# A nanobody against a WbuC cupin domain

How does a protein grip a surface where backbone groups, greasy side chains and charges lie side by side? Each polar group it buries gives up water and needs a new partner, while each nonpolar patch needs a close fit. A site made of strands and loops on the cupin domain of a WbuC cupin fold metalloprotein poses this problem to a nanobody.

Target: MNYNFHEDLSDKCQRLLNALEPGTVMPIHHHKVDEMFVILRGCVRVTIHNDKGEVIQSVELSPRKGNYAVNIKAGEWHSVESLEAGTMIIEVKEGPYIPHEIGGMLKV

Starting binder: QVQLQESGGGLVQAGGSLRLSCAASGRTDYIYPTGWFRQAPGKEREFVATILLSVGSTYYTDSVKGRFTISRDNAKNTVYLQMNSLKPDDTAVYYCAAFGPGIINVRNPEDYGYWGQGTQVTVSS

Predicted structure:
Amino acid sequence: MNYNFHEDLSDKCQRLLNALEPGTVMPIHHHKVDEMFVILRGCVRVTIHNDKGEVIQSVELSPRKGNYAVNIKAGEWHSVESLEAGTMIIEVKEGPYIPHEIGGMLKV
Amino acid sequence: QVQLQESGGGLVQAGGSLRLSCAASGRTDYIYPTGWFRQAPGKEREFVATILLSVGSTYYTDSVKGRFTISRDNAKNTVYLQMNSLKPDDTAVYYCAAFGPGIINVRNPEDYGYWGQGTQVTVSS
Repeated sequence: MNYNFHEDLSDKCQRLLNALEPGTVMPIHHHKVDEMFVILRGCVRVTIHNDKGEVIQSVELSPRKGNYAVNIKAGEWHSVESLEAGTMIIEVKEGPYIPHEIGGMLKV
Repeated sequence: QVQLQESGGGLVQAGGSLRLSCAASGRTDYIYPTGWFRQAPGKEREFVATILLSVGSTYYTDSVKGRFTISRDNAKNTVYLQMNSLKPDDTAVYYCAAFGPGIINVRNPEDYGYWGQGTQVTVSS
């Protein structure tokens, strides 16, 4: 479930609130713009992958552990896994909404 | 583009073991989640277990924890479900399911995009 904070699709800064059940997964994908994930509650694992889908690095975002946010550079393959109940994140992305940004899924 | 073929089902006495295999063909190295669902006669398809292939995270429904183990062999593009201490209540058609577009909850069968044909597991008392 998500909620858009930005006023319209032409906004220069996209801001989305996502509520994620445990076991919710954003599969490996990339965007053409920089992105930041901010954890408000709960815990997520954000993983950076190479173009073969192999794990390069992972970070757990959790307020309890003091890890609040991660930046993802344009073109970086990444995935997100929600690890606990009550998890909420904000996604912040550059530029106007582009419908196919999530469609940059790694196809295997 | 992805095809899934289950095998390893059969008839087994309670307390016995079976190992199900889900062989994937096509472009499969990074398909996740990949997992198992089951459907008993007259019941809805229910979540059993899922693995995130690249990351290795595993998820199980409560009734199989400690008895079933999901694992993978990336070289063979195959996911396994090792089922130990089988009970009559485990009797069902077991389906392999993988990856769907968009955000997925691993426990929700409606979020998976690819499905196998199913393999029957029957546990006699």

Every structure and mutational effect here is inferred from computer predictions, and none is measured. Numbering is sequential along each chain, with no antibody scheme, and mutations are always in the binder.

At the start, the binder's CDR3 loop pairs backbone to backbone with target G23 and V25, CDR2 meets target R45 and E81, and CDR1 reaches the target's last residue, V108. Each variant is built on and compared with the running best, initially this design.

## CDR3 and its partner strand

Problem: Binder G100 has no lasting contact, while N105 hydrogen-bonds to target T24 and the P22 backbone. Would you say G100I+N105Y pushes predicted affinity up or down?

Solution: Down, a long way. The binder can no longer be placed reliably. Tyrosine may be too bulky for the asparagine's site, or isoleucine may forbid a bend that glycine allows.

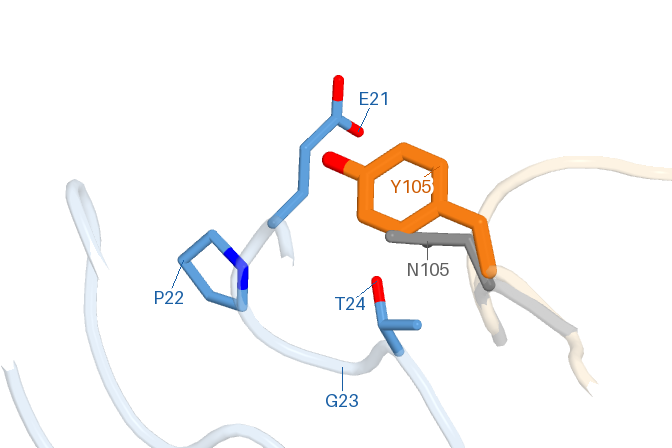
N105Y laid onto the earlier pose beside target P22 and T24, with the old side chain gray, the new one orange and target residues blue. These views use one predicted model apiece and draw its polar contacts as dashes; the text goes by what most predictions agree on, which may be fewer bonds.

Problem: Binder F99 rests on target P27, and Y32 has no regular partner. Is Y32I+F99M harmful or helpful?

Solution: Very harmful, the prediction suggests. I32 only grazes target M105 and M99 lets go of P27, though binder Y30 gains target K107. Either lost ring may help shape the loops.

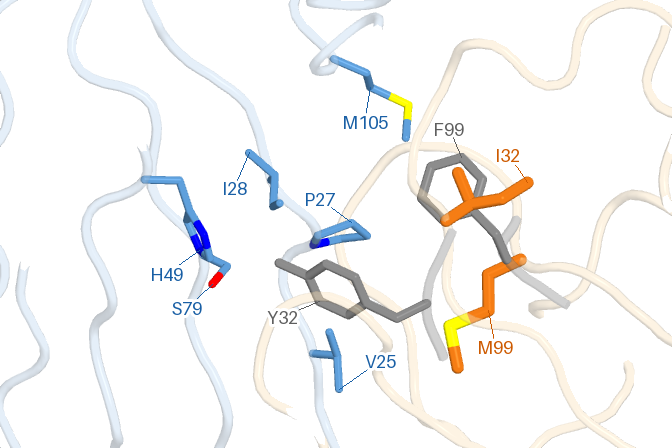
Y32I+F99M near target P27 and M105.

Problem: Binder I104 pairs its backbone with target V25, and R107 hydrogen-bonds to the backbone of target P22. How does I104F+R107Y affect the computed favourability of binding?

Solution: It goes up, and this variant becomes the running best. F104 keeps the backbone bond and lies against target V25 and P27, while Y107 covers target P22 and G23. Aromatic faces suit proline rings and the open surface at glycine, a plausible reason, although neither mutation can be credited alone.

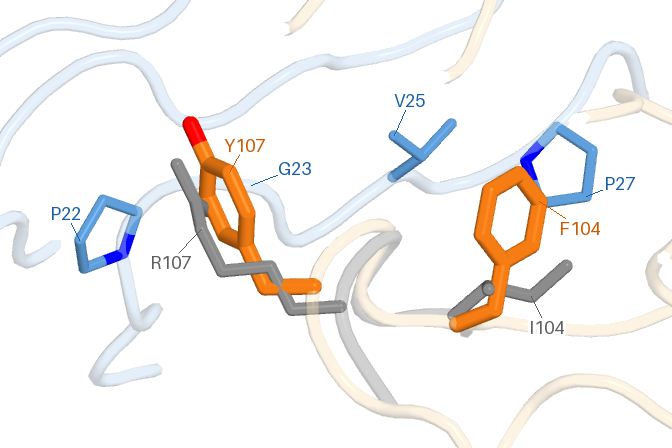
I104F+R107Y with target P22, G23, V25 and P27.

## CDR2 and the surface around target E81

Problem: Binder L52 touches target V25 and E81, Y59 hydrogen-bonds to E81, and F104 covers target V25 and P27. With L52V+Y59Q+F104I, would the modelled complex be more or less stable?

Solution: Much less stable, with no dependable arrangement of the pair. The starting design accommodates isoleucine at 104, so suspicion falls mainly on the shortened CDR2 side chains.

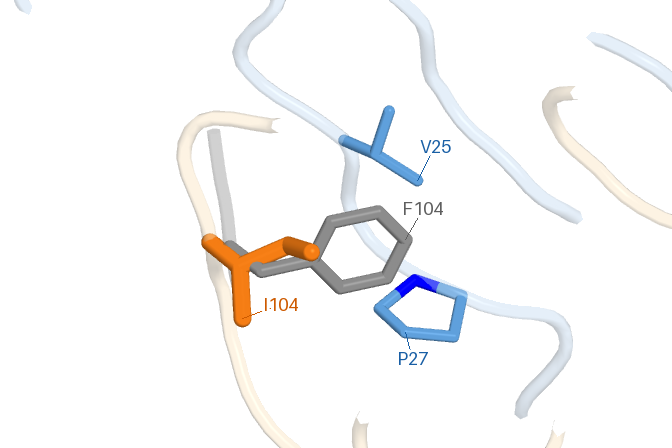
F104I beside target V25 and P27.

Problem: Take the same binder residues, with L52 and Y59 at target E81 and F104 over target V25 and P27. What happens to predicted binding in the L52V+Y59F+F104M variant?

Solution: It likely falls steeply. V52 keeps target V25 but loses E81. F59, lacking a hydroxyl, touches target G23 instead of bonding to E81, and M104 retains only the backbone bond. These substitutions look conservative, yet each gives up a contact, and the losses may add together.

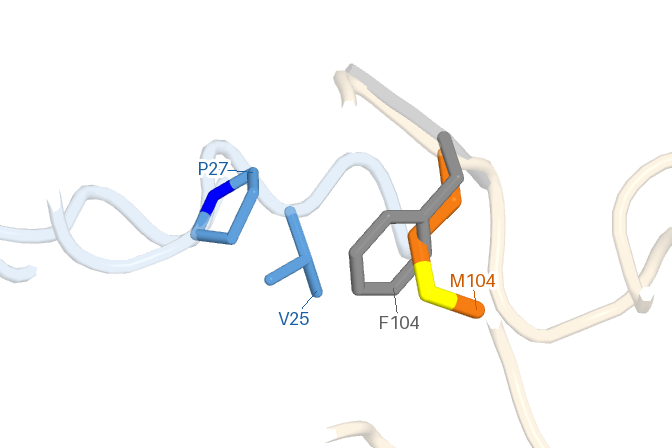
F104M beside target V25 and P27.

Problem: Binder I103 leans on target M26, while L52 and Y59 meet target E81. Identify the impact of L52P+Y59D+I103L on expected binding strength.

Solution: It decreases greatly, and the binder's position becomes uncertain. Proline may distort CDR2, and aspartate may repel target E81. Any effect of the milder I103L is hidden by its companions.

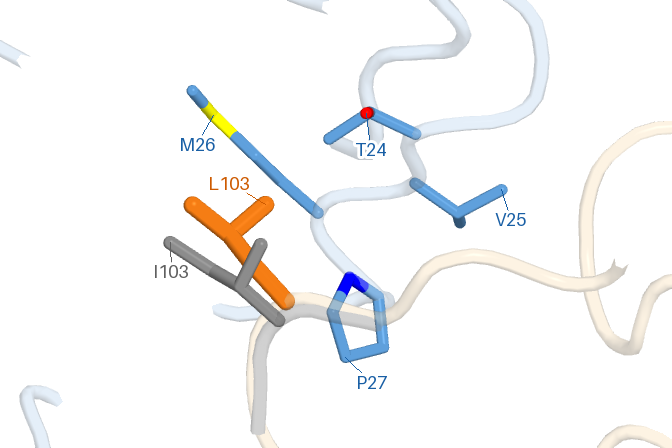
I103L laid onto the earlier pose, near target V25, M26 and P27.

Problem: Binder V55 sits against target T47, and Y59 hydrogen-bonds to target E81. In your opinion, does V55N+Y59R move predicted affinity up or down?

Solution: Sharply down. The new contacts look attractive: N55 hydrogen-bonds to target E81, and R59 forms a salt bridge with it and bonds to the target's S82 backbone. However, binder S57 loses its bond to target R45, and the T47 packing disappears. The new polar pairs may not repay those losses and the cost of shedding water.

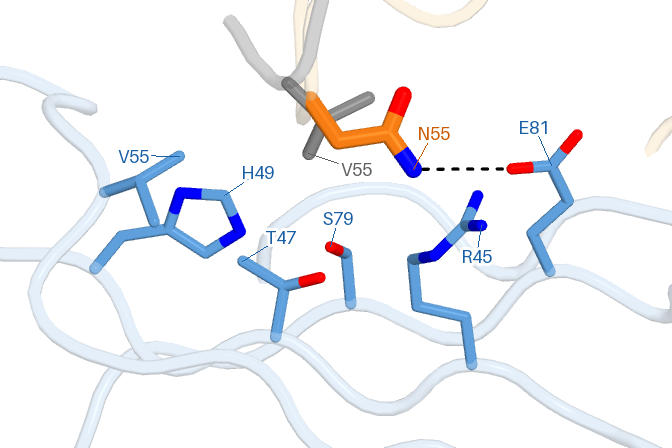
V55N among target R45, T47 and E81.

## CDR1 and the rim of the site

Problem: Binder D29 brushes target V108, while P101 and N108 have no consistent partners. Is D29S+P101S+N108K harmful or helpful?

Solution: Helpful, as computed, and all three mutations join the running best. K108 forms a salt bridge with target E21, S29 settles against target K107 and V108, and S101 stays out of contact. Binder Y30 also gains packing with target K107, and Y32 with target P27. The charge pair is an appealing explanation, but closer CDR1 packing or altered loop flexibility could contribute.

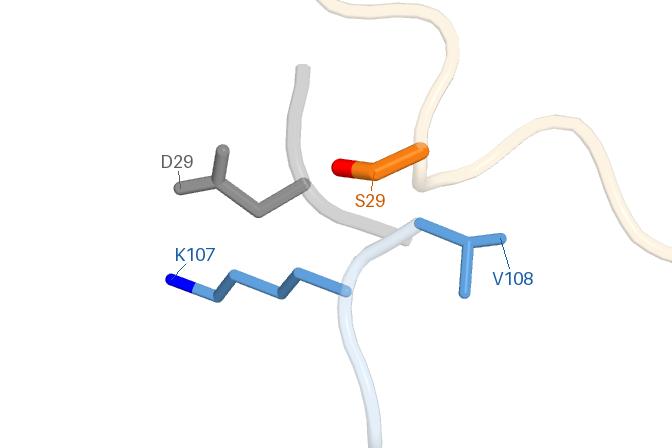
D29S near target K107 and V108, with the old binder laid onto the new pose.

Problem: Binder Y30 now lies against target K107 and hydrogen-bonds to it, while G113 makes no lasting contact. How does Y30S+G113A affect the computed favourability of binding?

Solution: It is essentially unaffected, and the running best stays. S30 only skims target V108, and binder Y32 leaves target P27. These tyrosine contacts therefore seem dispensable.

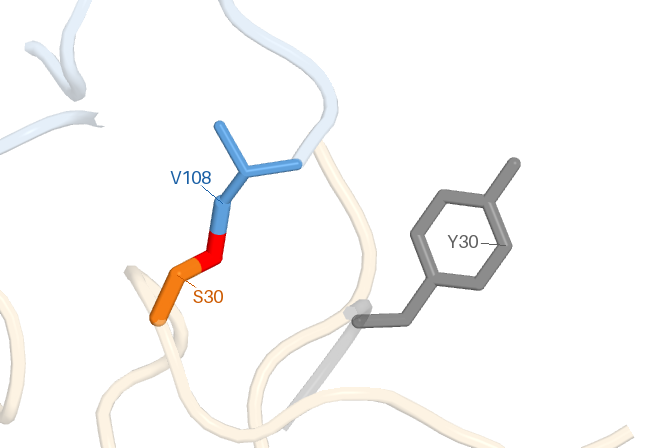
Y30S near target V108, with the old binder laid onto the new pose.

Problem: Binder S54 lightly touches target I28, H49, G53 and V55. Neither P109 nor, by now, F99 holds a steady contact. If S54V+F99Q+P109A went in, would the modelled complex be more or less stable?

Solution: Far less stable. V54 meets target I28, and CDR1 rearranges: S29 loses target V108, Y30 trades target K107 for V108, and I31 gains target L106. These shifts hardly explain so large a drop. Perhaps F99 supports the loops from within.

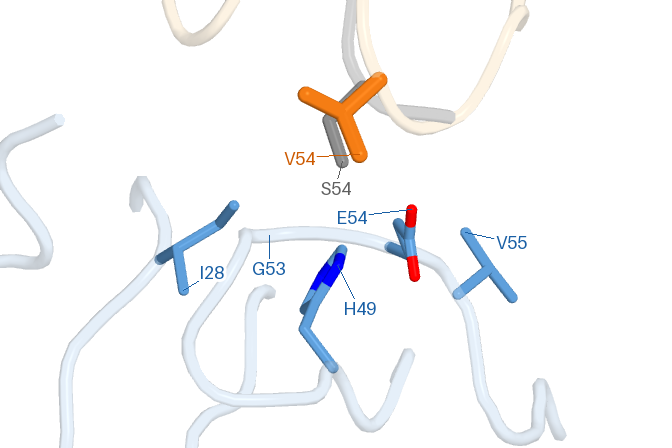
S54V among target I28, H49, G53 and V55.

Problem: Binder P33 has no regular partner, and S54 skims the surface around target I28. What happens to predicted binding with P33A+S54A?

Solution: It likely stays put, and the variant is not kept. A54 remains in light contact, while binder S29 loses target V108 and binder V55 loses target T47. Neither the proline nor the serine hydroxyl appears essential.

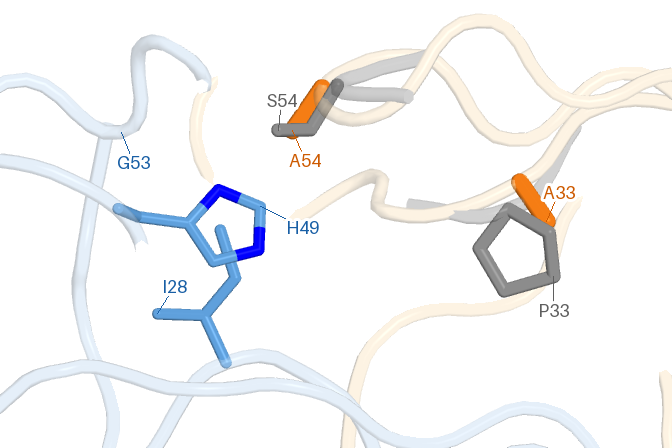
P33A+S54A with target I28, H49 and G53.

Problem: Binder S29 touches target K107 and V108, and S54 sits loosely by target I28 and G53. Identify the impact of S29R+S54Y on expected binding strength.

Solution: It is about unchanged, so the running best stands. R29 keeps target V108, and Y54 presses against target I28 and G53. Both positions seem to have room for large side chains, with no net reward for filling it.

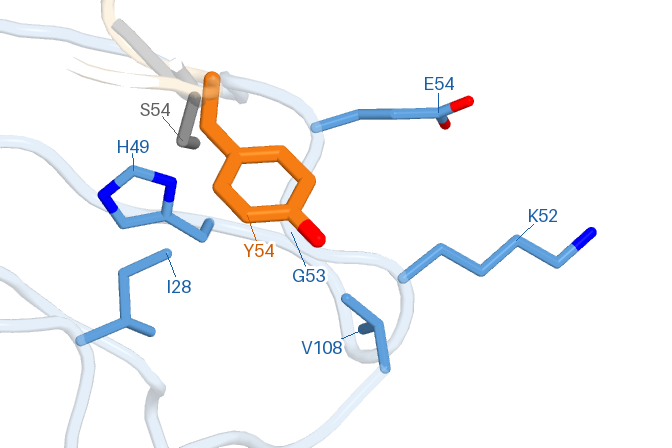
S54Y near target I28, H49 and G53.

## Across CDR2 and CDR3

Problem: Binder Y59 bonds to target E81, and Y107 covers target P22 and G23. Which way do you think Y59L+Y107E pushes predicted affinity?

Solution: Far down, and no trustworthy pose emerges. Leucine cannot supply the hydrogen bond, and glutamate replaces a ring with a negative charge in the neighbourhood of target E21. Either could be responsible.

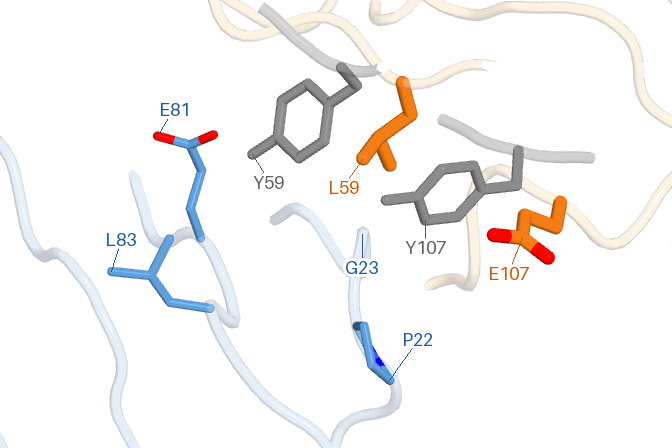
Y59L+Y107E with target P22, G23, E81 and L83.

Problem: Binder P33 and P109 lack steady partners, and S54 only brushes the patch around target I28. Is P33A+S54A+P109A harmful or helpful?

Solution: Neither, by prediction, and it is not carried forward. The contacts change just as they do with P33A+S54A. Since P109A is tolerated here, and position 54 accepts alanine or tyrosine, F99Q becomes the leading suspect in S54V+F99Q+P109A, though valine at 54 is not cleared.

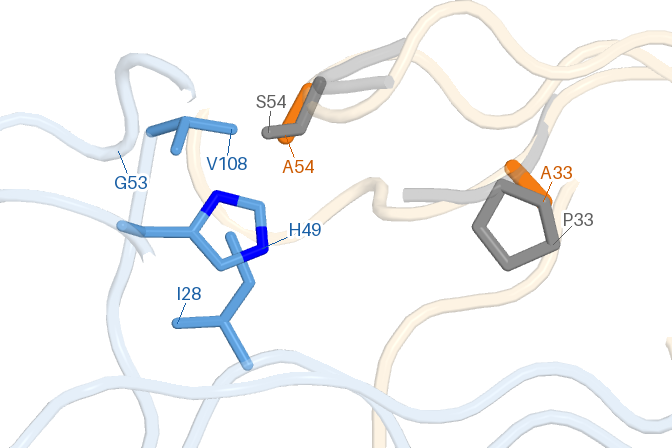
P33A+S54A near target I28, H49, G53 and V108.

Problem: Binder S29 meets target K107 and V108, I103 rests on target M26, and F99 has no lasting contact. How is the computed favourability of binding affected by S29W+F99I+I103D?

Solution: It drops greatly, leaving the binder without a reliable placement. Aspartate against methionine would probably bury an unpaired charge, and the ring at 99 is again missing. The effect of tryptophan cannot be separated out.

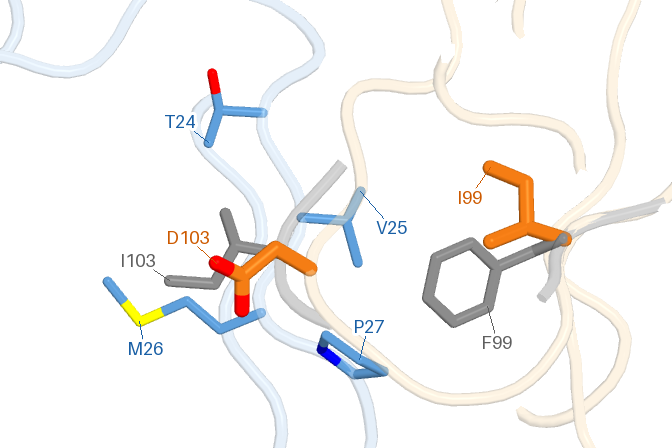
F99I+I103D laid onto the earlier pose, beside target M26 and P27.

Problem: Binder F104 covers target V25 and P27, while N105 touches target G23 and bonds to P22 and T24. Would F104Q+N105S make the modelled complex more or less stable?

Solution: Less stable. Q104 keeps the backbone bond without the ring's packing, and S105 scarcely reaches target G23 and T24. Binder Y59 gains packing with target G23 and E81, while Y32 loses target P27. Backbone pairing apparently benefits from side chains that fit around it.

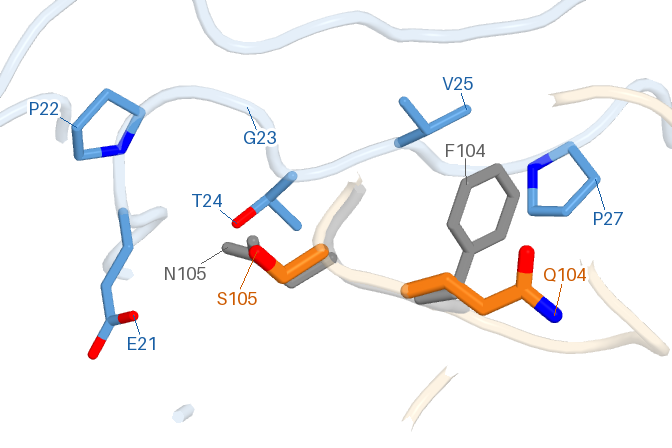
F104Q+N105S along target P22, G23, T24, V25 and P27.

Problem: Binder Y32 touches target P27, binder V55 meets target T47 and V55, and F104 lies over target V25 and P27. What happens to predicted binding in the Y32K+V55L+F104Y variant?

Solution: It likely goes down. Y104 preserves the phenylalanine's contacts, L55 adds target R45, and K32 exchanges P27 for a bond to the target's V108 backbone. Binder Y107 slips off target P22, which may matter, but the contacts offer no clear explanation.

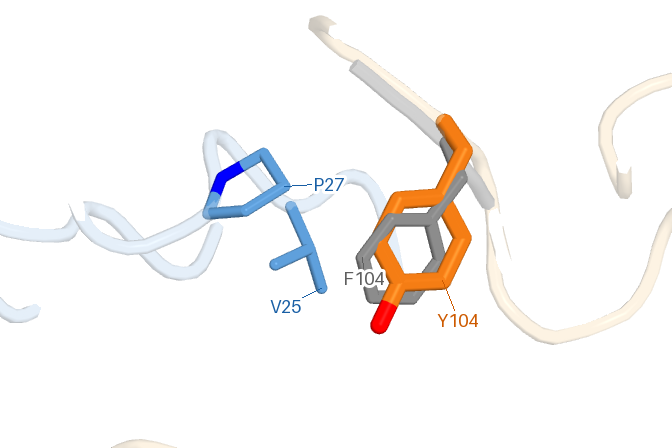
F104Y beside target V25 and P27.

Problem: Binder L52 lies against target V25 and E81, I103 touches target M26, and N105 bonds to target P22 and T24. Identify the impact of L52D+I103N+N105A on expected binding strength.

Solution: It decreases severely, with no credible pose to inspect. Likely causes are an acid placed beside target E81, a polar group facing M26, and an alanine side chain that cannot hydrogen-bond.

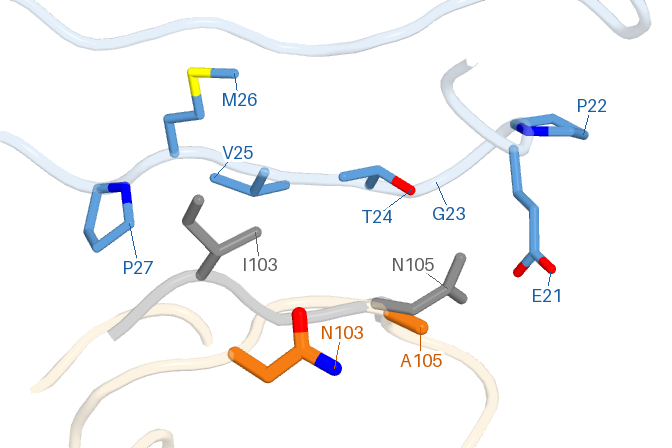
I103N+N105A laid onto the earlier pose, along target P22, T24 and M26.

Problem: Binder L52 and Y59 both contact target E81, and binder V55 rests on target T47 and V55. Do you expect L52K+V55Y+Y59K to send predicted affinity up or down?

Solution: Down, by a wide margin, and the pose is unresolved. Lysines near a glutamate sound favourable, but L52 also covers the nonpolar target V25, and tyrosine at 55 may crowd its neighbours. As with V55N+Y59R, opposite charge seems a poor substitute for fit.

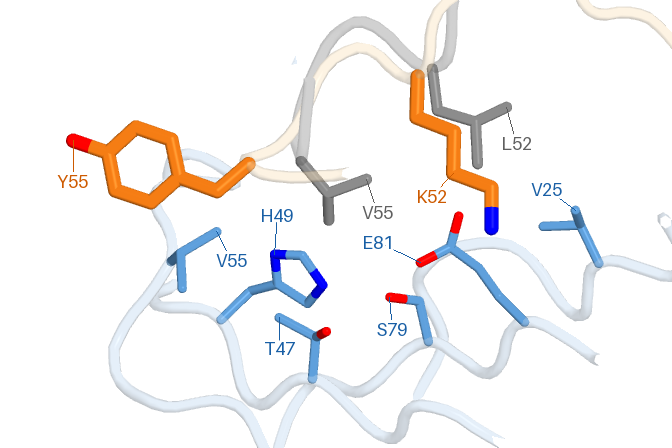
L52K+V55Y laid onto the earlier pose, near target V25, T47 and E81.

## The whole interface

The best design overall carries D29S+P101S+I104F+R107Y+N108K. It is predicted to bind far better than the starting design, with moderate confidence in the modelled interface.

Final binder: QVQLQESGGGLVQAGGSLRLSCAASGRTSYIYPTGWFRQAPGKEREFVATILLSVGSTYYTDSVKGRFTISRDNAKNTVYLQMNSLKPDDTAVYYCAAFGSGIFNVYKPEDYGYWGQGTQVTVSS

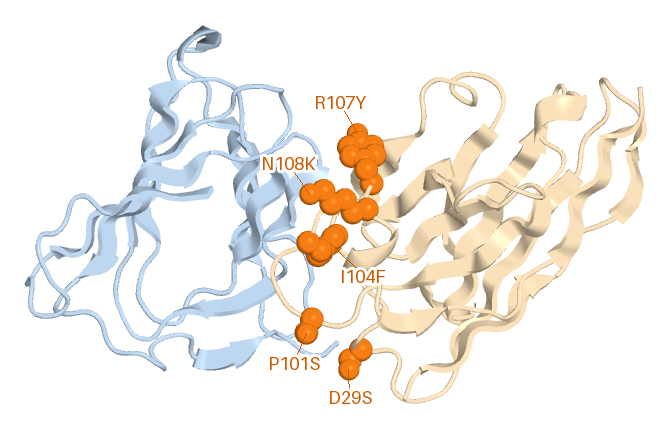
The final complex, with the target pale blue, the binder pale orange and side chains that differ from the start as orange spheres.

The predictions favour a CDR3 that pairs its backbone with target G23 and V25 through binder positions 106 and 104. Around that pairing they favour a nonpolar residue at 103 against target M26, phenylalanine at 104 over target V25 and P27, and asparagine at 105 bonding to target P22 and T24. An aromatic ring at 107 over target P22 and a positive charge at 108 near target E21 complete the set. Because the mutations come in groups, these individual preferences are inferences.

In CDR2, the favoured arrangement keeps leucine at 52 against target V25, valine at 55 by target T47, and the hydroxyls of S57 and Y59 directed at target E81. Binder F99 also seems worth keeping, despite its lack of steady contact. Binder positions 29, 30, 33, 54 and 109 appear more forgiving.

The predictions argue against putting charges at binder positions 52, 59 or 103, stripping the rings from 59, 99, 104 or 107, and trading a close nonpolar fit for extra polar contacts.